The surface of RNA pyrophosphohydrolase from Pseudomonadota considered here set a mixed chemical problem. The enzyme trims the 5′ end of RNA, and the chosen site combined an acidic helix, a greasy patch of aromatic and aliphatic side chains, several arginines and a flexible, proline-bearing loop. A binder therefore had to answer negative charge in one place, positive charge in another and bare hydrophobic surface between them. The binder was a nanobody, a single antibody domain that reaches its target mainly through three loops, CDR1 to CDR3. Every structure and every verdict on binding below came from computation, and none from experiment.

Target sequence: MRTRPAARILVLNPEDRILLFRYTFNDGPLAGQDYWATPGGGVEKDESFEQAAQRELLEETGLVHDIGREIGQHAPVFQIPSGEFVKADERYFMIRTPSNTICQDRLSSLEKIYLNQHHWWSQAELLSTTETIFPEKLMELLEPFLEA

Starting nanobody: QVQLVESGGGSVQAGGSLRLSCAASGTTLSDYIFGWFRQAPGKEREGVAALNPLRGKTYYADSVKGRFTVSLDNAKNTVYLQMNSLKPEDTALYYCAAKLLTPGGGRGLSGMDYWGQGTQVTVSA

Both chains were numbered sequentially, so nanobody positions do not follow an antibody scheme. In the starting model, CDR3 did most of the work: its Arg107 formed a salt bridge with the target's Glu60, Pro103 lay against the target's Phe25, Phe78 and Phe134, and Asp113 paired with the target's Arg4. In CDR1, Asp31 hydrogen-bonded to the target's Ser82. Each design below was compared with the parent sequence, meaning the best binder found up to that point.

### Lys99Tyr

Lys99 lay early in CDR3 and made only marginal contact with the target's Arg4. The substitution exchanged a flexible positive charge for an aromatic ring. Introduced into this binder, Lys99Tyr was a predicted setback for binding, and the parent sequence was retained. The variant's placement was too uncertain for its new contacts to be read. Since the lysine had touched so little, the contacts did not explain the loss.

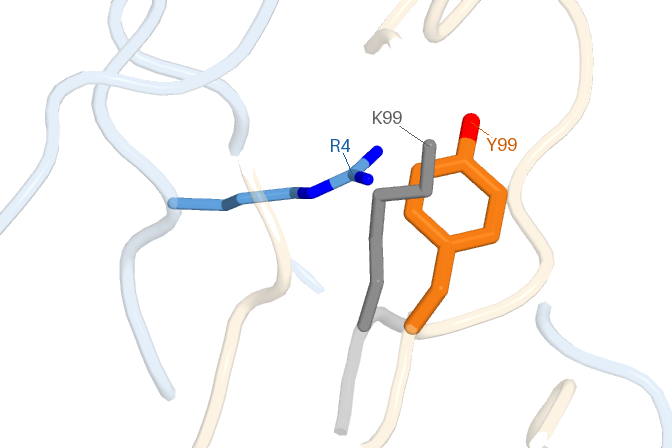
Close-up of Lys99Tyr, with the old side chain in gray, the new one in orange and the target's Arg4 in blue. Each close-up shows one of several predicted models, with close polar atoms joined by dashes; the discussion ignores those that don't recur across predictions.

### Gly111Gln

Gly111, near the end of CDR3, used its backbone to hydrogen-bond with the target's Glu44. Glutamine added a long polar side chain at a position that had none. The binder bearing Gly111Gln was predicted to underperform the parent sequence by a wide margin and was not carried forward. No reliable arrangement emerged for Gln111. The added bulk may have been hard to fit where glycine had sat close to the target.

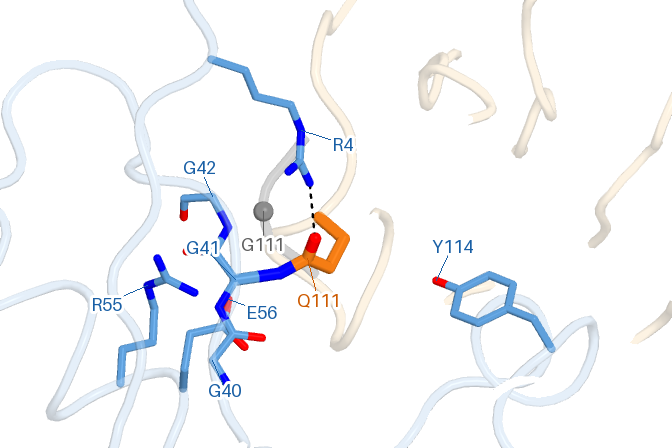
Close-up of Gly111Gln, with the target's Arg4, Gly40, Gly41, Gly42, Arg55, Glu56 and Tyr114.

### Leu101Ile + Thr102Ile + Gly108Leu

Three CDR3 positions changed together. Leu101 rested on the target's Asn26 and Pro81, Thr102 only grazed Arg4, Tyr35, Phe78 and Ile80, and Gly108 was marginal to Tyr114. Predicted binding by the Leu101Ile + Thr102Ile + Gly108Leu variant surpassed that of the parent sequence, so this design became the new parent. The modelled pose shifted. Ile101 kept Pro81, Ile102 packed against Arg4 and Phe78, and Leu108 covered Phe25 and Tyr114 while its backbone hydrogen-bonded to Tyr114. The nanobody's Glu44 also gained a salt bridge with the target's Arg106. Added hydrophobic contact probably helped, although the separate contributions could not be divided.

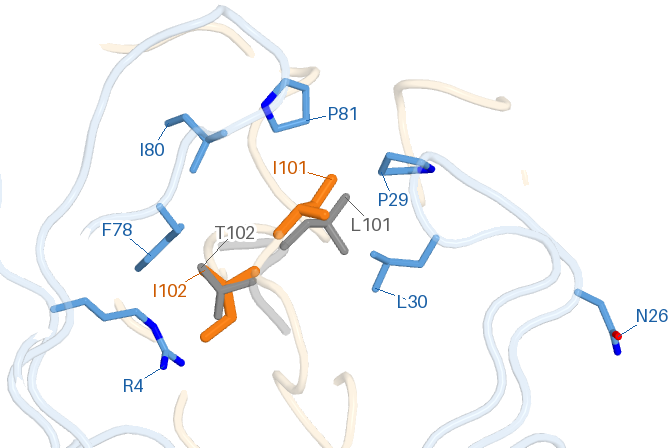
Close-up of Leu101Ile and Thr102Ile, with the target's Arg4, Asn26, Pro29, Leu30, Phe78, Ile80 and Pro81.

### Leu54Phe

Leu54, in CDR2, had slight contact with the target's Gly28 in the new parent. Phenylalanine offered a larger, aromatic surface. As for Leu54Phe, the binder was predicted to end up binding far worse, and the parent sequence stood. Phe54 did pack against the target's Asp27 and Pro81, but the pose moved. The salt bridge between the nanobody's Glu44 and the target's Arg106 disappeared, as did the backbone hydrogen bond from Gly106 to Tyr35. The local gain perhaps cost too much elsewhere in this parent.

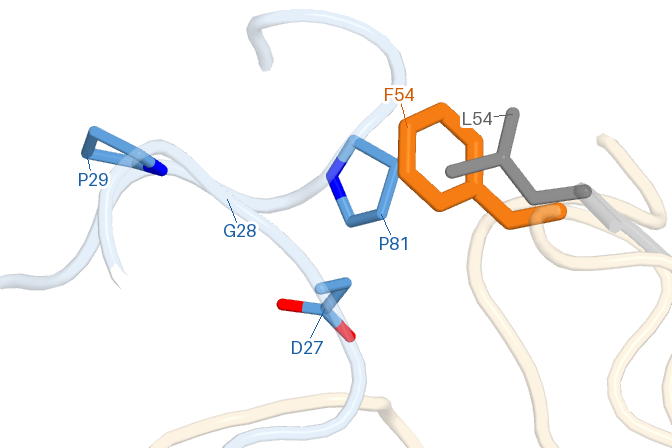
Close-up of Leu54Phe, with the target's Asp27, Gly28, Pro29 and Pro81.

### Leu109Ile

Leu109, in the later part of CDR3, packed against Leu110 on a target helix. Isoleucine preserved both the size and the greasy character of the side chain, altering only its branching. In this model, Leu109Ile appeared to leave the binder much worse at binding the target, and it was set aside. The variant's contacts could not be assigned with confidence. Neither size nor polarity accounted for so large a predicted effect; sensitivity to side-chain shape remained only a possibility.

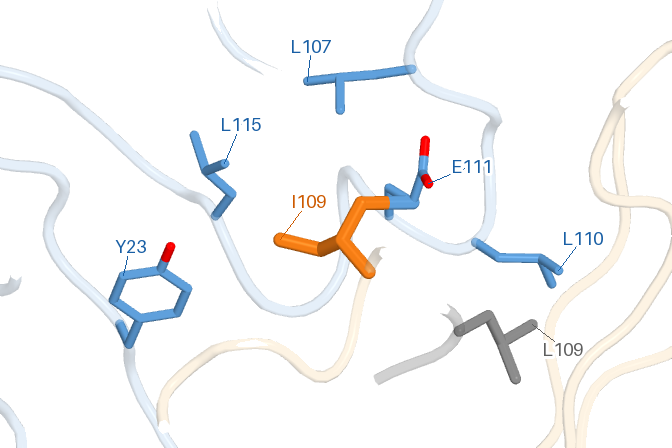
Close-up of Leu109Ile, with the target's Tyr23, Leu107, Leu110, Glu111 and Leu115.

### Gly105Thr + Leu108Thr

Gly105 supplied a backbone hydrogen bond to the target's Tyr35, while Leu108 packed on Phe25 and Tyr114 and also bonded to Tyr114 through its backbone. Threonine at both positions introduced a polar group and, at 105, extra bulk. Introduced into this binder, Gly105Thr + Leu108Thr was predicted to be a large setback for binding, so neither substitution was kept. Thr105 made only glancing contact with Arg4, Arg8 and Gly40, and Thr108 hydrogen-bonded to Glu59. Pro103 regained Phe25, but the pose shifted and the Glu44–Arg106 salt bridge was lost. Reduced hydrophobic cover at 108 may have contributed, though the pair could not be separated.

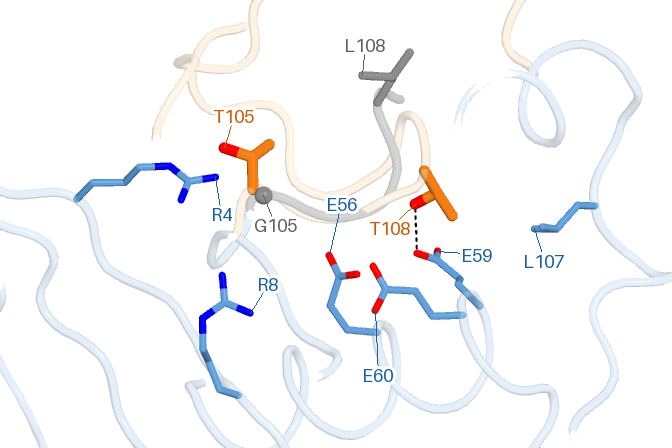
Close-up of Gly105Thr and Leu108Thr, the old binder laid onto the new pose, with the target's Arg4, Arg8, Glu56, Glu59, Glu60 and Leu107.

### Thr27Met + Asp31Met + Lys57Tyr

Thr27 in CDR1 and Lys57 in CDR2 had no lasting contact with the target. Asp31, also in CDR1, hydrogen-bonded to both the side chain and the backbone of Ser82 and packed on Ile80, despite lying near the like-charged Glu84. The binder bearing Thr27Met + Asp31Met + Lys57Tyr was predicted to fall far short of the parent sequence, which remained in place. The model gave no trustworthy contacts for the new residues. Methionine's nonpolar side chain could not replace the aspartate's hydrogen bonds, a plausible but unisolated cause.

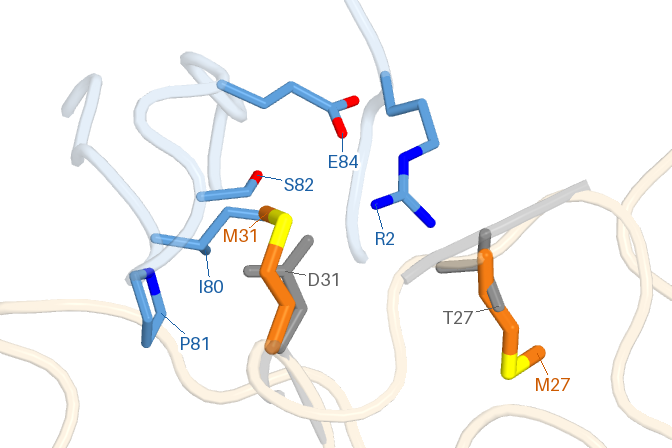
Close-up of Thr27Met and Asp31Met, the variant laid onto the earlier design's pose, with the target's Arg2, Ile80, Pro81, Ser82 and Glu84.

### Gly104Ile

Gly104, in the middle of CDR3, made a backbone hydrogen bond to the target's Arg8. Isoleucine placed a bulky hydrophobic side chain there. Predicted binding by the Gly104Ile variant trailed that of the parent sequence by a large margin, and the glycine was retained. The position of Ile104 could not be resolved confidently. Its size was probably difficult to accommodate at a point of close backbone contact.

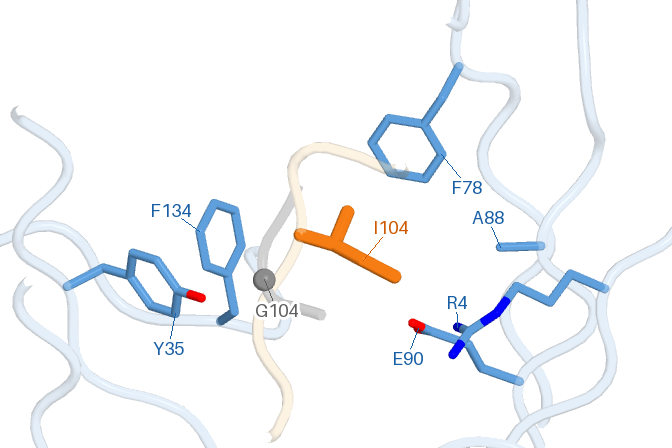
Close-up of Gly104Ile, with the target's Arg4, Tyr35, Phe78, Ala88, Glu90 and Phe134.

### Leu54Gly + Arg107Trp + Leu108Gly

Arg107, in CDR3, formed salt bridges with the target's Glu56, Glu59, Glu60 and Glu111, and packed among Tyr23, Leu107 and Leu115. Leu108 covered Phe25 and Tyr114; Leu54 was only marginal to Gly28. As for Leu54Gly + Arg107Trp + Leu108Gly, the binder was predicted to end up binding far worse, and the parent sequence was unchanged. No dependable contacts were recovered. Tryptophan carries no charge with which to answer four glutamates, a likely handicap, but the loss of both leucines was bound up in the same result.

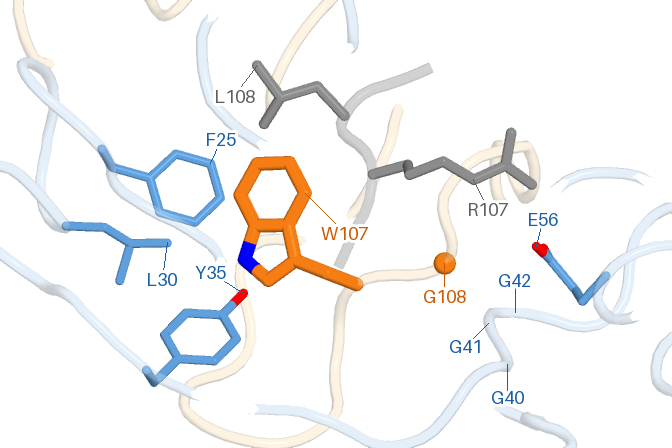
Close-up of Arg107Trp and Leu108Gly, the variant laid onto the earlier design's pose, with the target's Phe25, Leu30, Tyr35, Gly40, Gly41, Gly42 and Glu56.

### Asp31Tyr + Arg55Glu

Asp31 still held Ser82 through its hydrogen bonds. The nanobody's Arg55, in CDR2, only brushed the target's Pro29 and Ala31. The two substitutions replaced an acid with an aromatic ring and a base with an acid. In this model, Asp31Tyr + Arg55Glu appeared to leave the binder much worse at binding the target, and it was not adopted. The new contacts were indeterminate. Loss of the aspartate's interactions with Ser82 may have mattered, but the charge reversal at 55 could not be excluded.

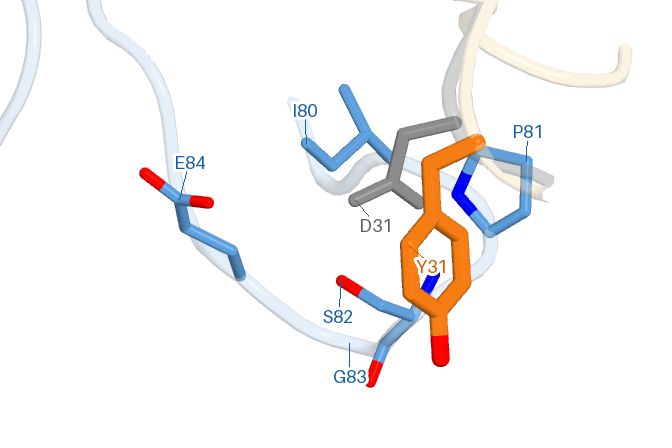
Close-up of Asp31Tyr, the variant laid onto the earlier design's pose, with the target's Ile80, Pro81, Ser82, Gly83 and Glu84.

### Thr28Ile + Arg55Ser

Thr28, in CDR1, had no stable target contact, and the nanobody's Arg55 remained marginal to Pro29 and Ala31. Introduced into this binder, Thr28Ile + Arg55Ser was a predicted improvement for binding, and the design became the new parent. Ile28 came only slightly near Ser82, and Ser55 touched nothing. Elsewhere, the nanobody's Lys57 gained a salt bridge with the target's Asp27, while the Glu44–Arg106 salt bridge and the packing of Leu109 on Leu110 were lost. These mixed changes did not clearly explain the gain, nor did they show which substitution produced it.

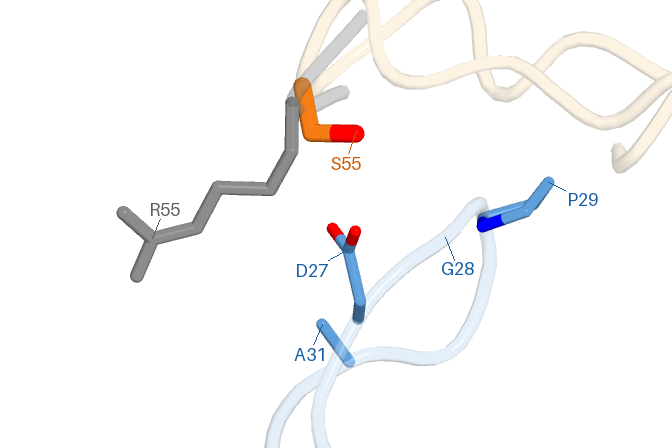
Close-up of Arg55Ser, with the target's Asp27, Gly28, Pro29 and Ala31.

### Pro53Ala

Pro53, in CDR2, did not contact the target. Alanine made the side chain smaller and removed proline's ring. The binder bearing Pro53Ala was predicted to outperform the parent sequence and replaced it. Ala53 likewise made no contact, and the recently formed Lys57–Asp27 salt bridge was absent. The interface therefore offered no direct explanation; an effect on the loop itself was conceivable but not demonstrated.

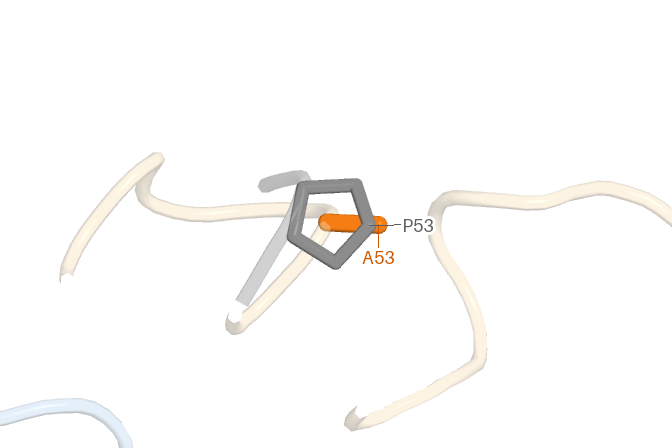
Close-up of Pro53Ala, where no target residue lies close enough to be drawn.

### Gly104Ser + Gly105Glu + Leu108Asn

In the current parent, Gly104 and Gly105 made backbone hydrogen bonds to the target's Arg8 and Tyr35 respectively. Leu108 packed on Pro29, Leu30 and Tyr114. Predicted binding by the Gly104Ser + Gly105Glu + Leu108Asn variant trailed far behind that of the parent sequence, which was kept. Ser104 retained the bond to Arg8 and packed on Phe78 and Phe134, and Glu105 formed a salt bridge with Arg4. Asn108, however, kept only Tyr114, and Arg107 lost its salt bridges with Glu56 and Glu59. The weakened charge pairing may have outweighed the new contacts, with no single substitution identifiable as the cause.

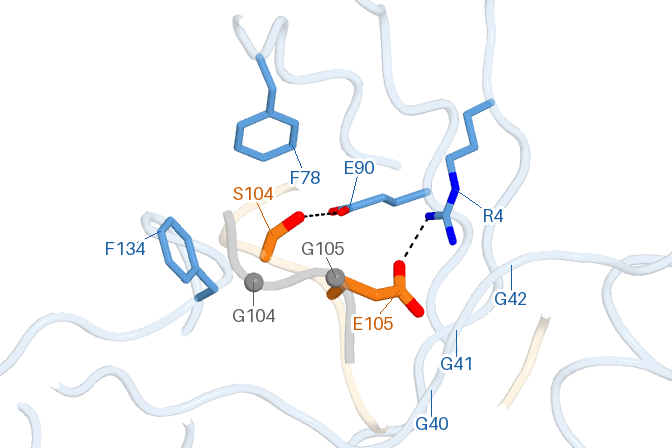
Close-up of Gly104Ser and Gly105Glu, with the target's Arg4, Gly40, Gly41, Gly42, Phe78, Glu90 and Phe134.

### Asp31Met

Here Asp31 was replaced alone. It still hydrogen-bonded to Ser82 and packed on Ile80, with Glu84 nearby. As for Asp31Met, the binder was predicted to end up binding far worse, and the aspartate stayed. Met31 had no confidently modelled contacts. The likely reason was the loss of a polar, hydrogen-bonding side chain at Ser82, which evidently mattered more in the prediction than relief from the neighboring negative charge.

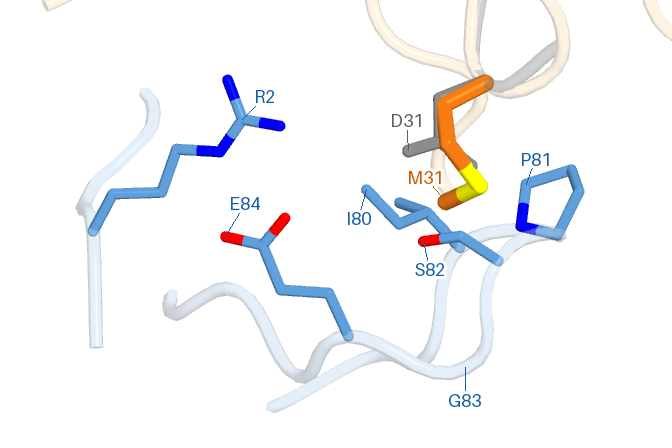
Close-up of Asp31Met, the variant laid onto the earlier design's pose, with the target's Arg2, Ile80, Pro81, Ser82, Gly83 and Glu84.

### Ser30Ile + Leu54Phe

Ser30, in CDR1, lay at the margin of the target's Pro81, and Leu54 packed on the same proline. Both substitutions enlarged the hydrophobic surface. In this model, Ser30Ile + Leu54Phe appeared to leave the binder about as good at binding the target as before, so the parent sequence was retained. Ile30 packed on Ser82, and Phe54 reached Asp27 as well as Pro81. Leu100 gained Arg4 but lost Ile80, and Pro103 lost Phe134. Gains and losses may simply have offset one another.

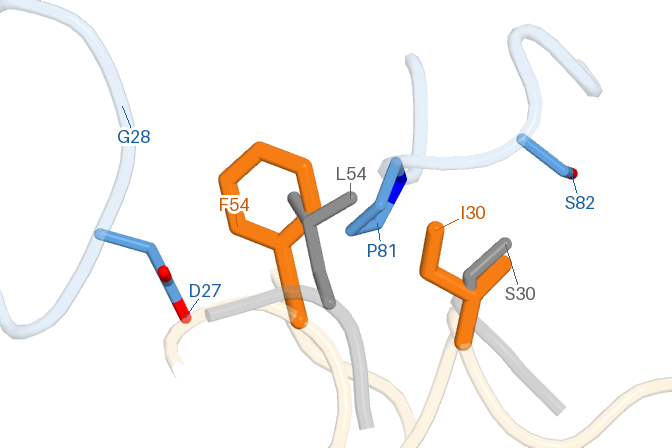
Close-up of Ser30Ile and Leu54Phe, with the target's Asp27, Gly28, Pro81 and Ser82.

### The best design and what the site favored

The best design was the Pro53Ala binder, which also carried Leu101Ile, Thr102Ile, Gly108Leu, Thr28Ile and Arg55Ser. It was predicted to bind far better than the starting nanobody.

Final nanobody: QVQLVESGGGSVQAGGSLRLSCAASGTILSDYIFGWFRQAPGKEREGVAALNALSGKTYYADSVKGRFTVSLDNAKNTVYLQMNSLKPEDTALYYCAAKLIIPGGGRLLSGMDYWGQGTQVTVSA

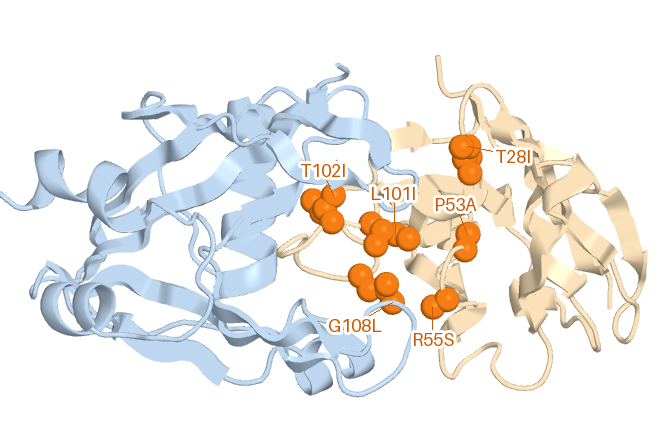
The whole final complex, with the target in pale blue, the binder in pale orange and the side chains that differ from the start as orange spheres.

The predictions favored a binder that matched each part of this divided surface. Against the acidic helix, they favored a positive side chain at 107: arginine faced Glu56, Glu59, Glu60 and Glu111, and the design that removed it fared far worse, though other residues changed with it. At 31, the site appeared to want aspartate, whose hydrogen bonds to Ser82 were lost with methionine; the single substitution made this the clearest side-chain lesson.

Greasy side chains suited 101, 102 and 108, near Pro81, Phe78 and Tyr114, but they were introduced together. At 108, threonine, glycine and asparagine all appeared in far weaker designs, always with companions. Leucine at 109 was best left alone, for reasons the contacts did not reveal.

Glycine was favored at 104 and 111, where isoleucine and glutamine respectively were strongly unfavorable on their own. The same caution applied to 105, with less certainty because its substitutions were never isolated. Phenylalanine at 54 depended on context: it was harmful alone in an earlier parent, yet neutral beside Ser30Ile in a later one. Finally, Pro53Ala showed that a position without target contact could still matter to the prediction. The salt bridge from Asp113 to Arg4, and the hydrogen bonds from Tyr32 and Tyr114 to Arg2, persisted in the final model and seemed worth preserving, although none was tested directly.